Biochemist: The target is UPF0102 protein HY280_03645 from a Nitrospinota bacterium: MFEFLKKFKQKALVYGKSSEKTAEKYLRKKGYKIVETNYRCKKGEIDIIALHKKYLVFCEVKARRNQTYGSALEAVTPSKIRKIRLTAEDYLLKKNLKDADCRFDVLTIDETPDGTRMELITNAF

The starting nanobody, numbered sequentially along its chain, is: QVQLVESGGGLVQAGGSLRLSCAASGFTVSPYNMAWYRQAPGKEREWVAAIRIDDGSIKYADSVKGRFTISRDNAKNTVYLQMNSLKPEDTAVYYCYVFADKFYWGQGTQVTVSA

Structure prediction before any mutation:
């Protein structure tokens, strides 16, 4: 659950669960039904698990207003993507959902002078 | 710096074909995923097709299965979208998308399918 916290260089932000609640509200407005948040297993973590149309969706949330360790926001690396995919497989097996149509989405949350901007990329990886 | 250059759009009659190309350059890390999205007037951008680079797997949106084919040329870091049996509903701006260290979008290429 904790690893959205990413830094925008210019200011210290307070974040964490607030960013997840904002993401959940946005996804619900887009027709997603939130099933579970912050799923973890030995292989990794998934921020949000939801239903959207015929898909079981695994959503990564990237926020640009937080500075968890006083450093810049981390990029999504091939290693992190692999961990997300392995964690999704663990979820499917544990829930007996191996036949589900799956999708991996990304939701970015940026704080700008004009307010909060969000971008949803379906099938991002 | 990263550049995505789309080409191949245009005007075509229903039932016709077009081939889109997207040349990607300037990446400092290998792309993970290359895809096509499209946006029709007044609608949200929607995903069309994708290739995962690590295992070569390919996926299509239901609306284009059997009509569109995505492919890539790893040597040129280029992705293609062959669009056959085009319908007026396929009219949109088509965007190249690359996910690597972050997500990158091309400028888009217009596809117009007349009845």
């Amino acid at each position: 659950m904790f690893e959205f916290l990413k830094k925008f260089k210019q200011k210290a932000l307070v974040y964490g669960k607030s960013s997840e609640k904002t993401a959940e509200k946005y996804l619900r407005k887009k027709g997603y039904k939130i099933v579970e948040t912050n799923y973890r297993c030995k292989k990794g973590e998934i921020d949000i698990i939801a239903l959207h149309k015929k898909y079981l969706v695994f959503c990564e949330v990237k926020a640009r207003r937080n500075q968890t360790y006083g450093s810049a926001l981390e990029a999504v690396t091939p290693s992190k993507i692999r961990k997300i995919r392995l964690t999704a497989e663990d979820y499917l097996l544990k829930k007996n959902l191996k036949d589900a149509d799956c999708r991996f989405d990304v939701l970015t949350i940026d704080e700008t002078p004009d307010g909060t901007r969000m971008e949803l990329i379906t099938n991002a990886f | 710096q990263v550049q995505l250059v789309e080409s191949g759009g245009g005007l075509v009659q229903a039932g016709g074909s077009l081939r889109l190309s997207c040349a990607a350059s300037g990446f400092t890390v290998s792309p993970y995923n290359m895809a096509w999205y499209r946006q029709a007037p007044g609608k949200e951008r929607e995903w069309v097709a994708a290739i995962r680079i690590d295992d070569g797997s390919i996926k299509y949106a239901d609306s284009v299965k059997g009509r569109f084919t995505i492919s890539r040329d790893n040597a040129k870091n280029t992705v293609y979208l062959q669009m056959n049996s085009l319908k007026p509903e396929d009219t949109a701006v088509y965007y190249c998308y690359v996910f690597a260290d972050k997500f990158y979008w091309g400028q888009g290429t217009q596809v117009t399918v007349s009845a």

Structural biologist: All structures and binding effects here are computed rather than measured, so they may be mistaken.

Biochemist: The first mutant has asparagine in place of the binder's Arg52, a CDR2 residue that rests against the target's Arg85 despite their shared charge. Is that a gain, a loss or neutral for binding?

Structural biologist: A predicted loss. The mutant has no reliable docked position, so the arginine may contribute more through packing than it costs in repulsion.

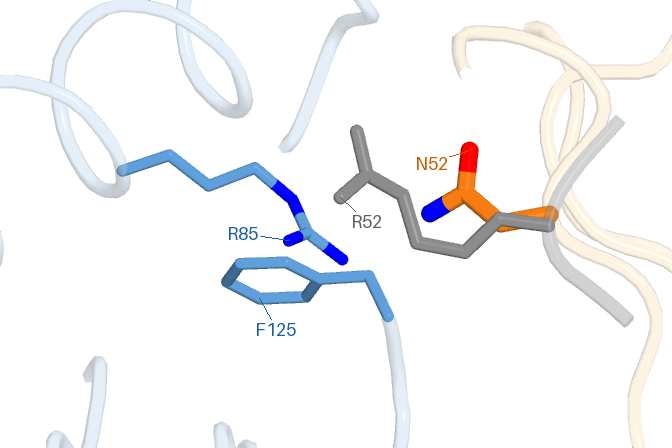
Asparagine in place of Arg52 near the target's Arg85 and Phe125, with the old side chain gray, the new one orange and target residues blue. Dashes in these pictures mark polar contacts in a single prediction; the description keeps to bonds found in a majority of the models.

Biochemist: Take aspartate in place of Arg52, with leucine in place of Ile58, which has no stable target contact. Does that reduce affinity?

Structural biologist: Yes, predicted affinity falls sharply, and no convincing complex emerges. An opposite charge facing the target's Arg85 looks attractive on paper, but this pair shows no benefit, and the swaps can't be separated.

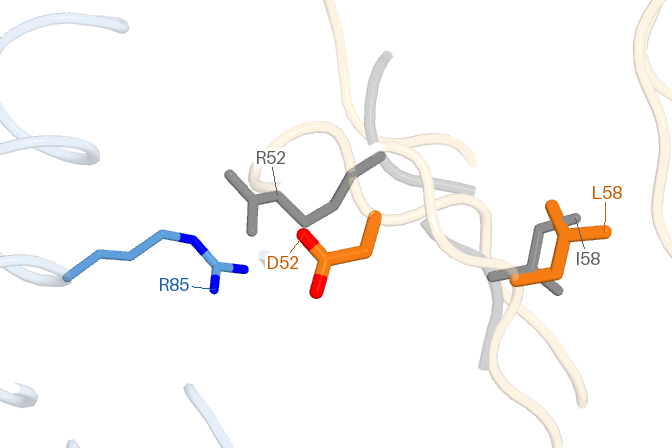
Aspartate in place of Arg52 and leucine in place of Ile58, overlaid on the earlier design's pose with the target's Arg85.

Biochemist: Is lysine in place of Arg52 likely to make the binder stickier at Arg85 of the target?

Structural biologist: No, likely far less sticky, with uncertain docking. Positive charge alone seems insufficient. Arginine's flat guanidinium group can stack on another arginine, which lysine cannot imitate, so the starting design remains the reference.

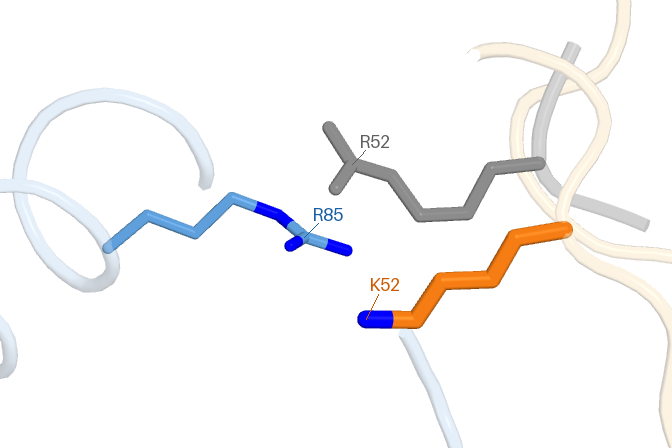
Lysine in place of Arg52, with the target's Arg85.

Biochemist: In CDR3, consider methionine in place of Phe99 and serine in place of Lys102. The phenylalanine sits against the target's Val76, Ile81 and Phe125, while the lysine has no lasting contact. Gain, loss or neutral?

Structural biologist: A large predicted gain, making this the reference. Met99 lies against the target's Ala75, Ile81 and Phe125, and Ser102 hydrogen-bonds to its Leu73 backbone. The binder's Asp101 forms a backbone-to-backbone hydrogen bond with the target's Ala75, which Phe103 now touches too, and the binder's Asp54 makes a salt bridge with the target's Arg85. A flexible side chain and a small polar one may let CDR3 settle closer, though neither can be credited alone.

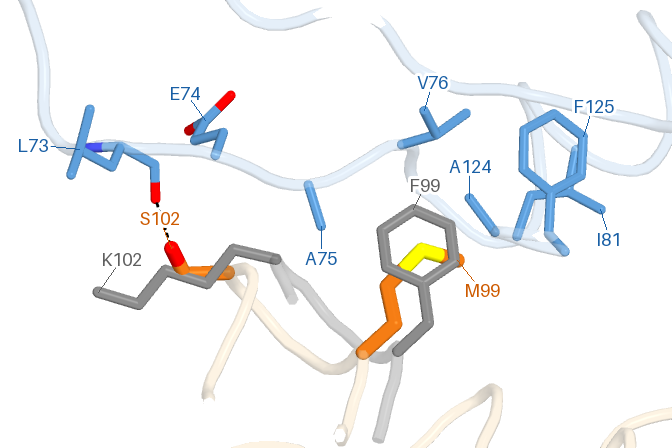
Methionine in place of Phe99 and serine in place of Lys102, with target residues including Leu73, Ala75, Ile81 and Phe125.

Biochemist: Does aspartate in place of Ala100, which only grazes the target's Ala75, reduce affinity?

Structural biologist: Yes, it is predicted to reduce it greatly. The binder shifts, leaving Asp100 brushing the target's Val76. Ser102 loses its bond to the target's Leu73, and Asp101 and Phe103 lose hold of its Ala75. A larger, charged residue probably fits poorly against this hydrophobic loop.

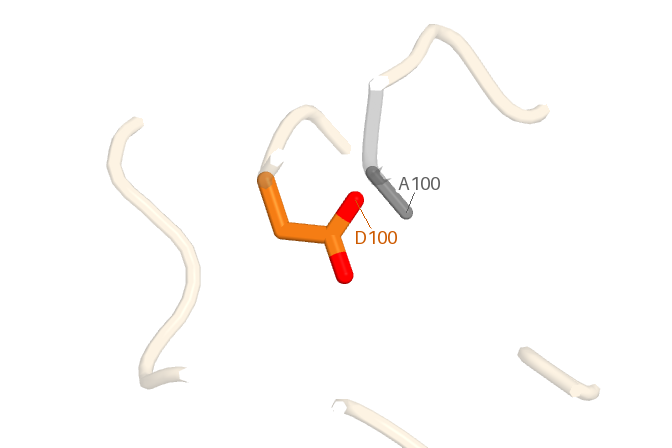
Aspartate in place of Ala100, with no target residue near enough to be drawn.

Biochemist: The binder's Tyr97, in CDR3, leans on the target's Ile121 and hydrogen-bonds to its Ala124 backbone. Is isoleucine in place of Tyr97 likely to be stickier?

Structural biologist: No, likely much less sticky, and the binder cannot be placed with confidence. Isoleucine is hydrophobic but lacks the ring's reach and the hydroxyl, either of which could matter.

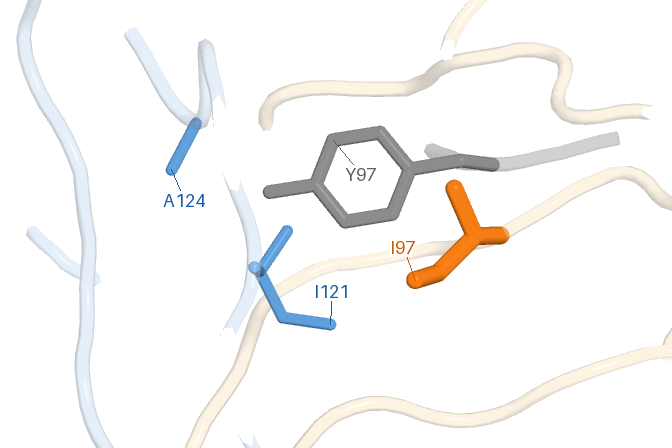
Isoleucine in place of Tyr97, with the target's Ile121 and Ala124.

Biochemist: How would you label aspartate in place of Tyr32, in CDR1, plus phenylalanine in place of Arg52? The old residues touch the target's Pro78 and Arg85, respectively.

Structural biologist: A large predicted loss, without a dependable pose. An aromatic ring can stack on arginine, but nothing suggests that helps here, and aspartate offers proline little nonpolar surface. Either swap could be responsible.

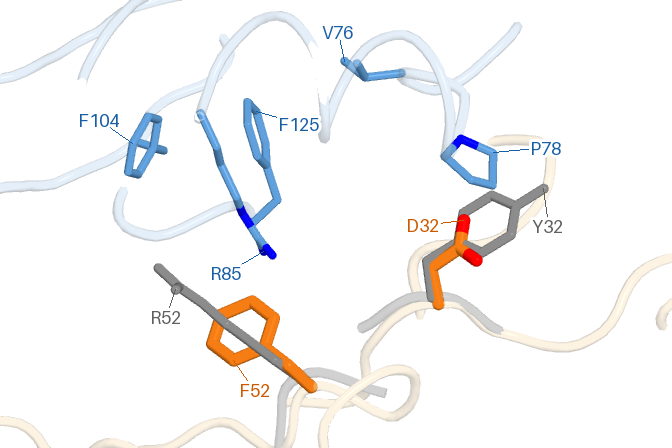
Aspartate in place of Tyr32 and phenylalanine in place of Arg52, overlaid on the earlier design's pose with target residues including Pro78 and Arg85.

Biochemist: Does isoleucine in place of Arg52 alone, beside the target's Arg85, reduce affinity?

Structural biologist: Yes, steeply in the prediction, and the docking is again unresolved. Removing the like charge with a hydrophobic residue doesn't help, which again points to arginine's length and shape.

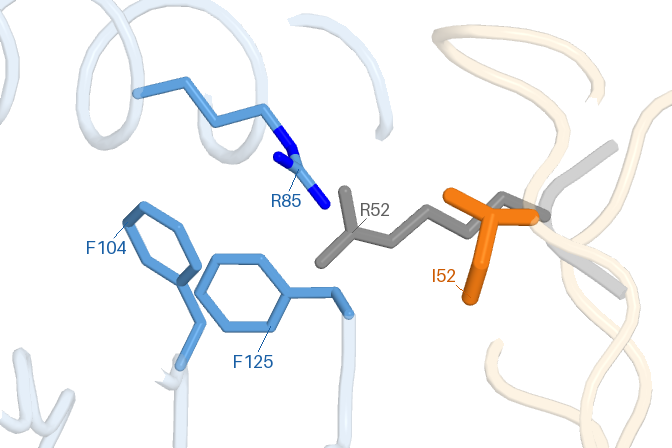
Isoleucine in place of Arg52, with the target's Arg85, Phe104 and Phe125.

Biochemist: In CDR1, Asn33 hydrogen-bonds to the target's Ala124 backbone and touches its Phe125. Is tyrosine in place of Asn33 likely to be stickier?

Structural biologist: Yes, likely stickier, and it becomes the reference. Tyr33 hydrogen-bonds to the target's Asn123 backbone and covers its Ala124 and Phe125. The ring probably adds useful packing while preserving a polar anchor, enough to outweigh losing the bond between the binder's Asp101 and the target's Ala75.

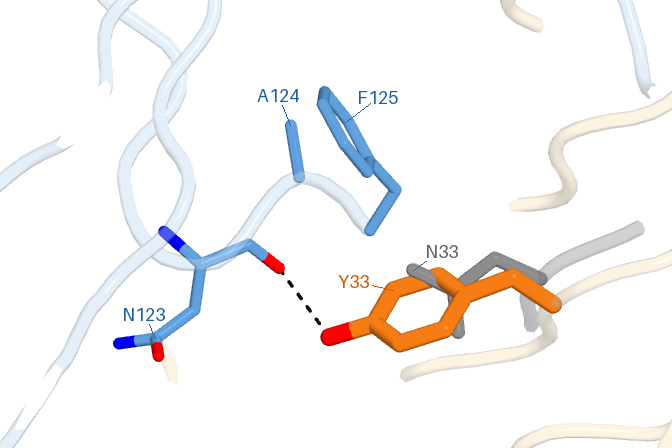
Tyrosine in place of Asn33, with the target's Asn123, Ala124 and Phe125.

Biochemist: What about arginine in place of Tyr33, against those same three target residues: gain, loss or neutral?

Structural biologist: A predicted loss. Yet Arg33 bonds to the target's backbone at both Asn123 and Ala124 and keeps the packing, and the binder's Asp101 regains its bond. The contacts don't explain the drop, though partly burying a charge may be costly.

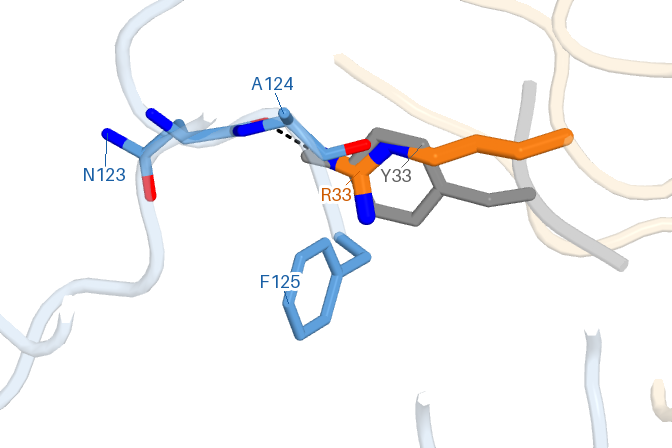
Arginine in place of Tyr33, with the target's Asn123, Ala124 and Phe125.

Biochemist: The binder's Asp54, in CDR2, has no persistent target contact in the current reference. Does glutamate in place of Asp54 reduce affinity?

Structural biologist: No, predicted affinity stays about the same. The longer acid finds no steady partner either, which probably explains the indifference. The reference keeps aspartate.

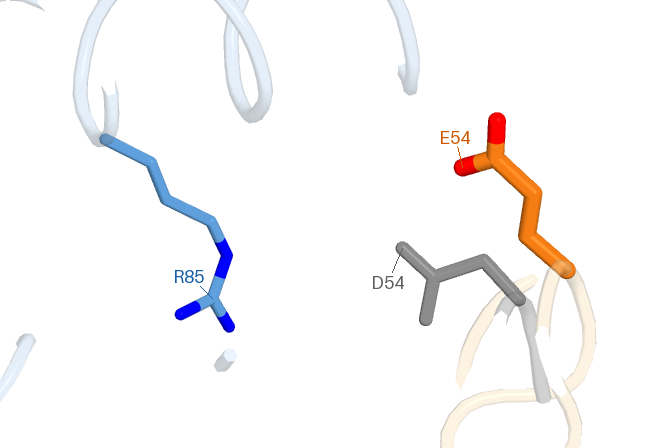
Glutamate in place of Asp54, with the target's Arg85.

Biochemist: Phe103 in CDR3 nestles against the target's Ala75, Val106, Thr108 and Ile121. Is tyrosine in place of Phe103 likely to be stickier?

Structural biologist: No, likely unchanged, so it isn't adopted. Tyr103 retains only the target's Thr108 and Ile121, and its hydroxyl gains no bond. The remaining packing apparently suffices.

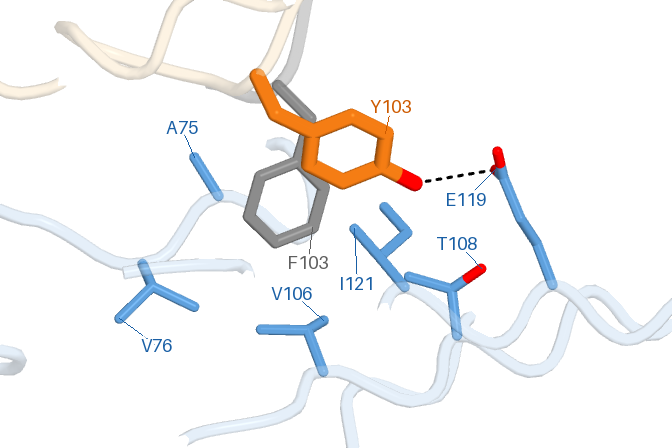
Tyrosine in place of Phe103, with target residues including Ala75, Val106, Thr108 and Ile121.

Biochemist: How would you label methionine in place of Tyr32, which rests on the target's Pro78?

Structural biologist: Neutral in the prediction, so tyrosine stays. Met32 lies against the target's Thr77 and Pro78, suggesting that this spot accepts nonpolar surface without requiring a ring.

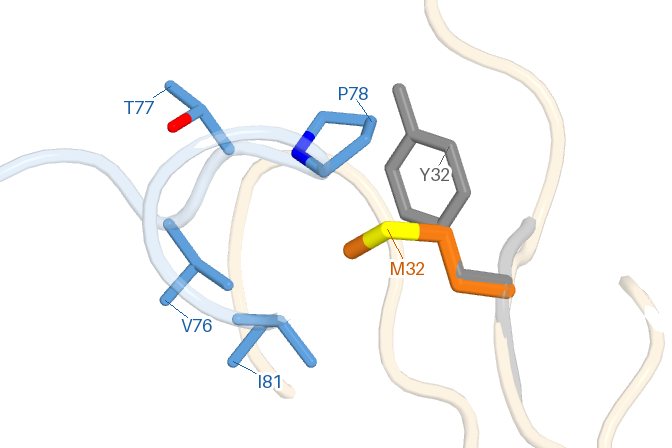
Methionine in place of Tyr32, with the target's Val76, Thr77, Pro78 and Ile81.

Biochemist: Take serine in place of Tyr32 and arginine in place of Ser102. The old residues contact the target's Pro78 and Leu73 backbone, respectively. Does that reduce affinity?

Structural biologist: Yes, by a wide predicted margin. Ser32 makes no stable contact, and Arg102 merely skims the target's Leu73, without the hydrogen bond. Both losses plausibly contribute, in unknown proportions.

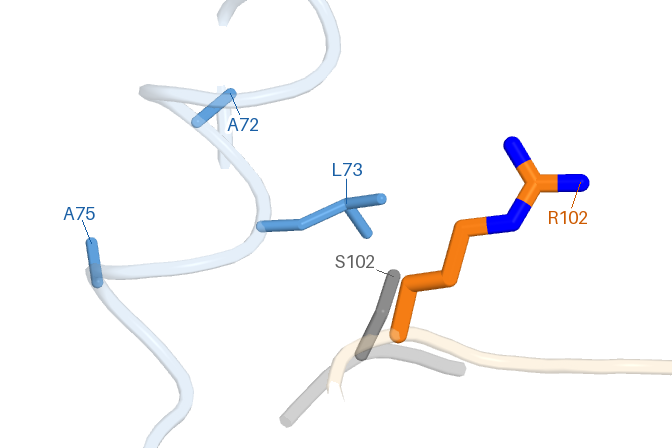
Arginine in place of Ser102, with the target's Ala72, Leu73 and Ala75.

Biochemist: Is tryptophan in place of Tyr33, which meets the target from Asn123 to Phe125, likely to be stickier?

Structural biologist: No, likely less sticky. Trp33 bonds to the target's Asn123 and Ala124 backbone and still covers Ala124 and Phe125, so the contacts give no clear reason. The bulkier ring may fit less comfortably.

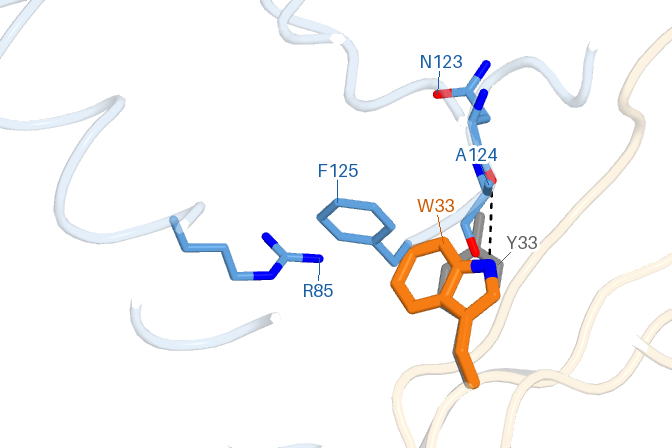
Tryptophan in place of Tyr33, with the target's Arg85, Asn123, Ala124 and Phe125.

Biochemist: Now serine in place of Tyr33 and aspartate in place of Arg52, changing the residues against the target's tail and its Arg85. Gain, loss or neutral?

Structural biologist: A predicted loss. Ser33 scarcely reaches the target's Ala124, Asp52 forms no lasting salt bridge, and the binder's Tyr37 loses its bond to the target's Asn123 backbone. The binder's Met99 and Asp101 regain contact with the target's Ala75, but apparently can't compensate for two shortened side chains.

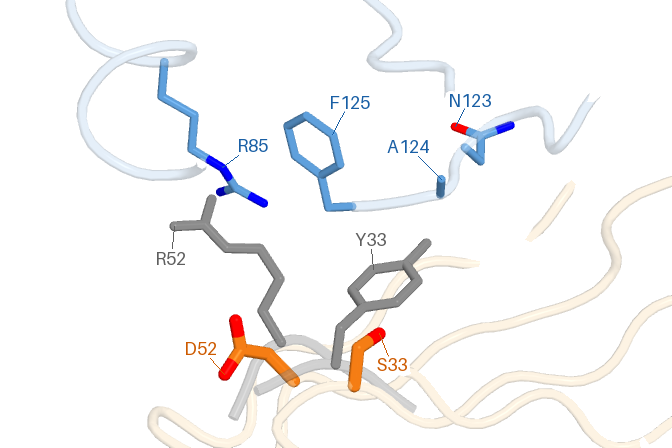
Serine in place of Tyr33 and aspartate in place of Arg52, with the target's Arg85, Asn123, Ala124 and Phe125.

Biochemist: Does arginine in place of Tyr32, with tyrosine in place of Asp101, reduce affinity? The old tyrosine touches the target's Pro78, and the aspartate just brushes its Ala75.

Structural biologist: Yes, predicted affinity drops. Arg32 still rests on the target's Pro78, while Tyr101 only grazes its Val76 and Thr77. These contacts reveal neither the cause nor which swap matters.

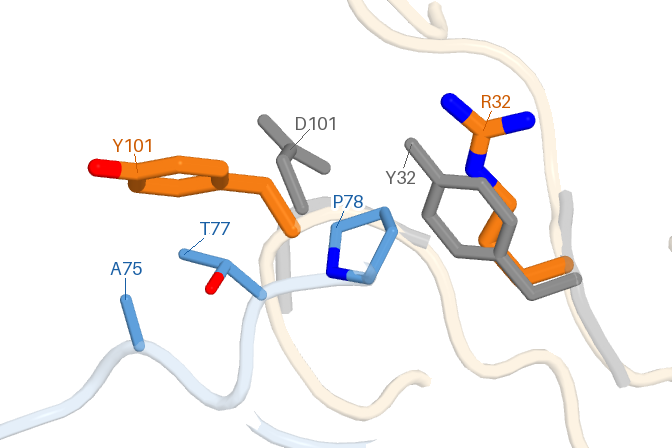
Arginine in place of Tyr32 and tyrosine in place of Asp101, with the target's Ala75, Thr77 and Pro78.

Biochemist: Is methionine in place of Phe103, on the target patch around Val106 and Ile121, likely to be stickier?

Structural biologist: No, likely about the same, and phenylalanine stays. Met103 keeps the target's Val106 and Ile121 but gives up Ala75 and Thr108. Like tyrosine, it reaches Ile121, so hydrophobic reach may matter more than aromaticity.

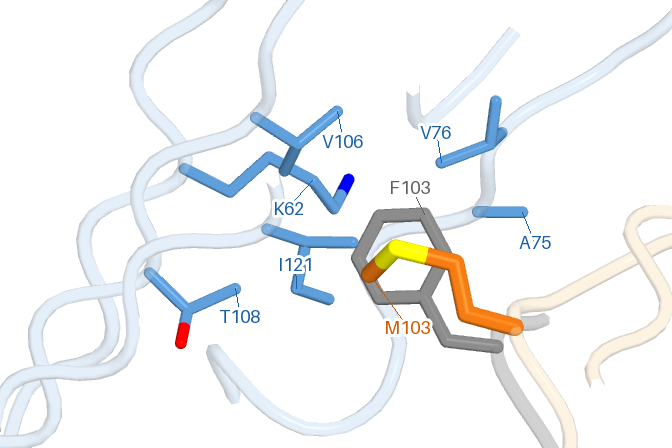
Methionine in place of Phe103, with target residues including Ala75, Val106, Thr108 and Ile121.

Biochemist: Consider phenylalanine in place of Tyr97 and valine in place of Phe103. Both old residues touch the target's Ile121, and Tyr97 also packs against its Ala124 and bonds to that backbone. Gain, loss or neutral?

Structural biologist: A predicted loss. Phe97 keeps the packing but lacks the hydrogen bond, and Val103 leaves its patch, touching only the target's Leu73. The binder's Met99 picks up the target's Ala124. The missing hydroxyl, the shorter reach or both could be responsible.

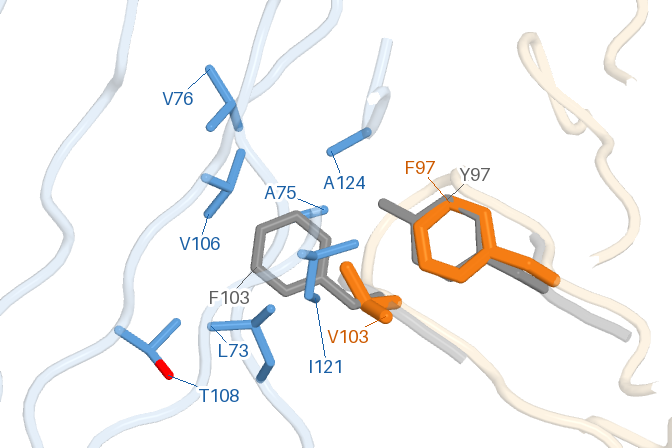
Phenylalanine in place of Tyr97 and valine in place of Phe103, with target residues including Leu73, Val106, Ile121 and Ala124.

Biochemist: Which design comes out best overall?

Structural biologist: The one with tyrosine in place of Asn33, methionine in place of Phe99 and serine in place of Lys102. It is predicted to bind far better than the start, with moderate confidence in its interface: QVQLVESGGGLVQAGGSLRLSCAASGFTVSPYYMAWYRQAPGKEREWVAAIRIDDGSIKYADSVKGRFTISRDNAKNTVYLQMNSLKPEDTAVYYCYVMADSFYWGQGTQVTVSA

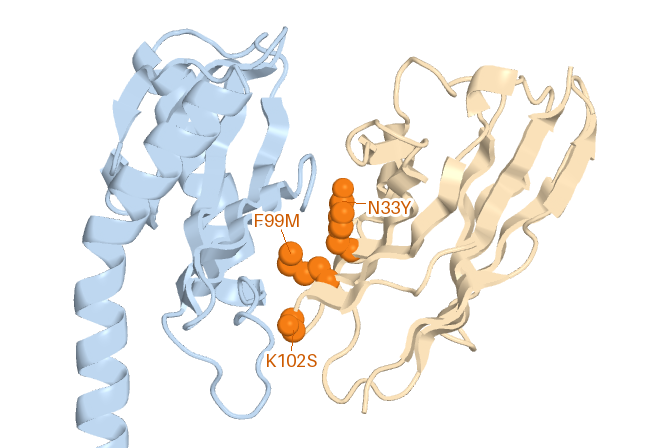
The whole final complex, with the target pale blue, the binder pale orange and the side chains that differ from the start as orange spheres.

Biochemist: So what does this target want from a binder?

Structural biologist: The predictions favor covering its tail, from Ile121 to Phe125, with hydrophobic side chains that can also bond to exposed backbone. The binder's Tyr33 and Tyr97 do both. Its framework adds Tyr37, Trp47 and Trp105 there, plus salt bridges from Glu44, Arg45 and Asp62 to the target's Lys30, Glu119 and Lys54, respectively, though none of these framework positions is varied.

In CDR3, they favor Met99 paired with Ser102, which meet the target's Phe125 and Leu73 backbone, along with alanine at 100 and a sizeable, largely nonpolar residue at 103. Binder position 32 accepts tyrosine or methionine against the target's Pro78.

They also favor keeping Arg52 despite the neighboring like charge, since every mutant replacing it fares worse. Avoid aspartate at 100, isoleucine at 97, and arginine or tryptophan at 33, where extra hydrogen bonds don't bring stronger predicted binding.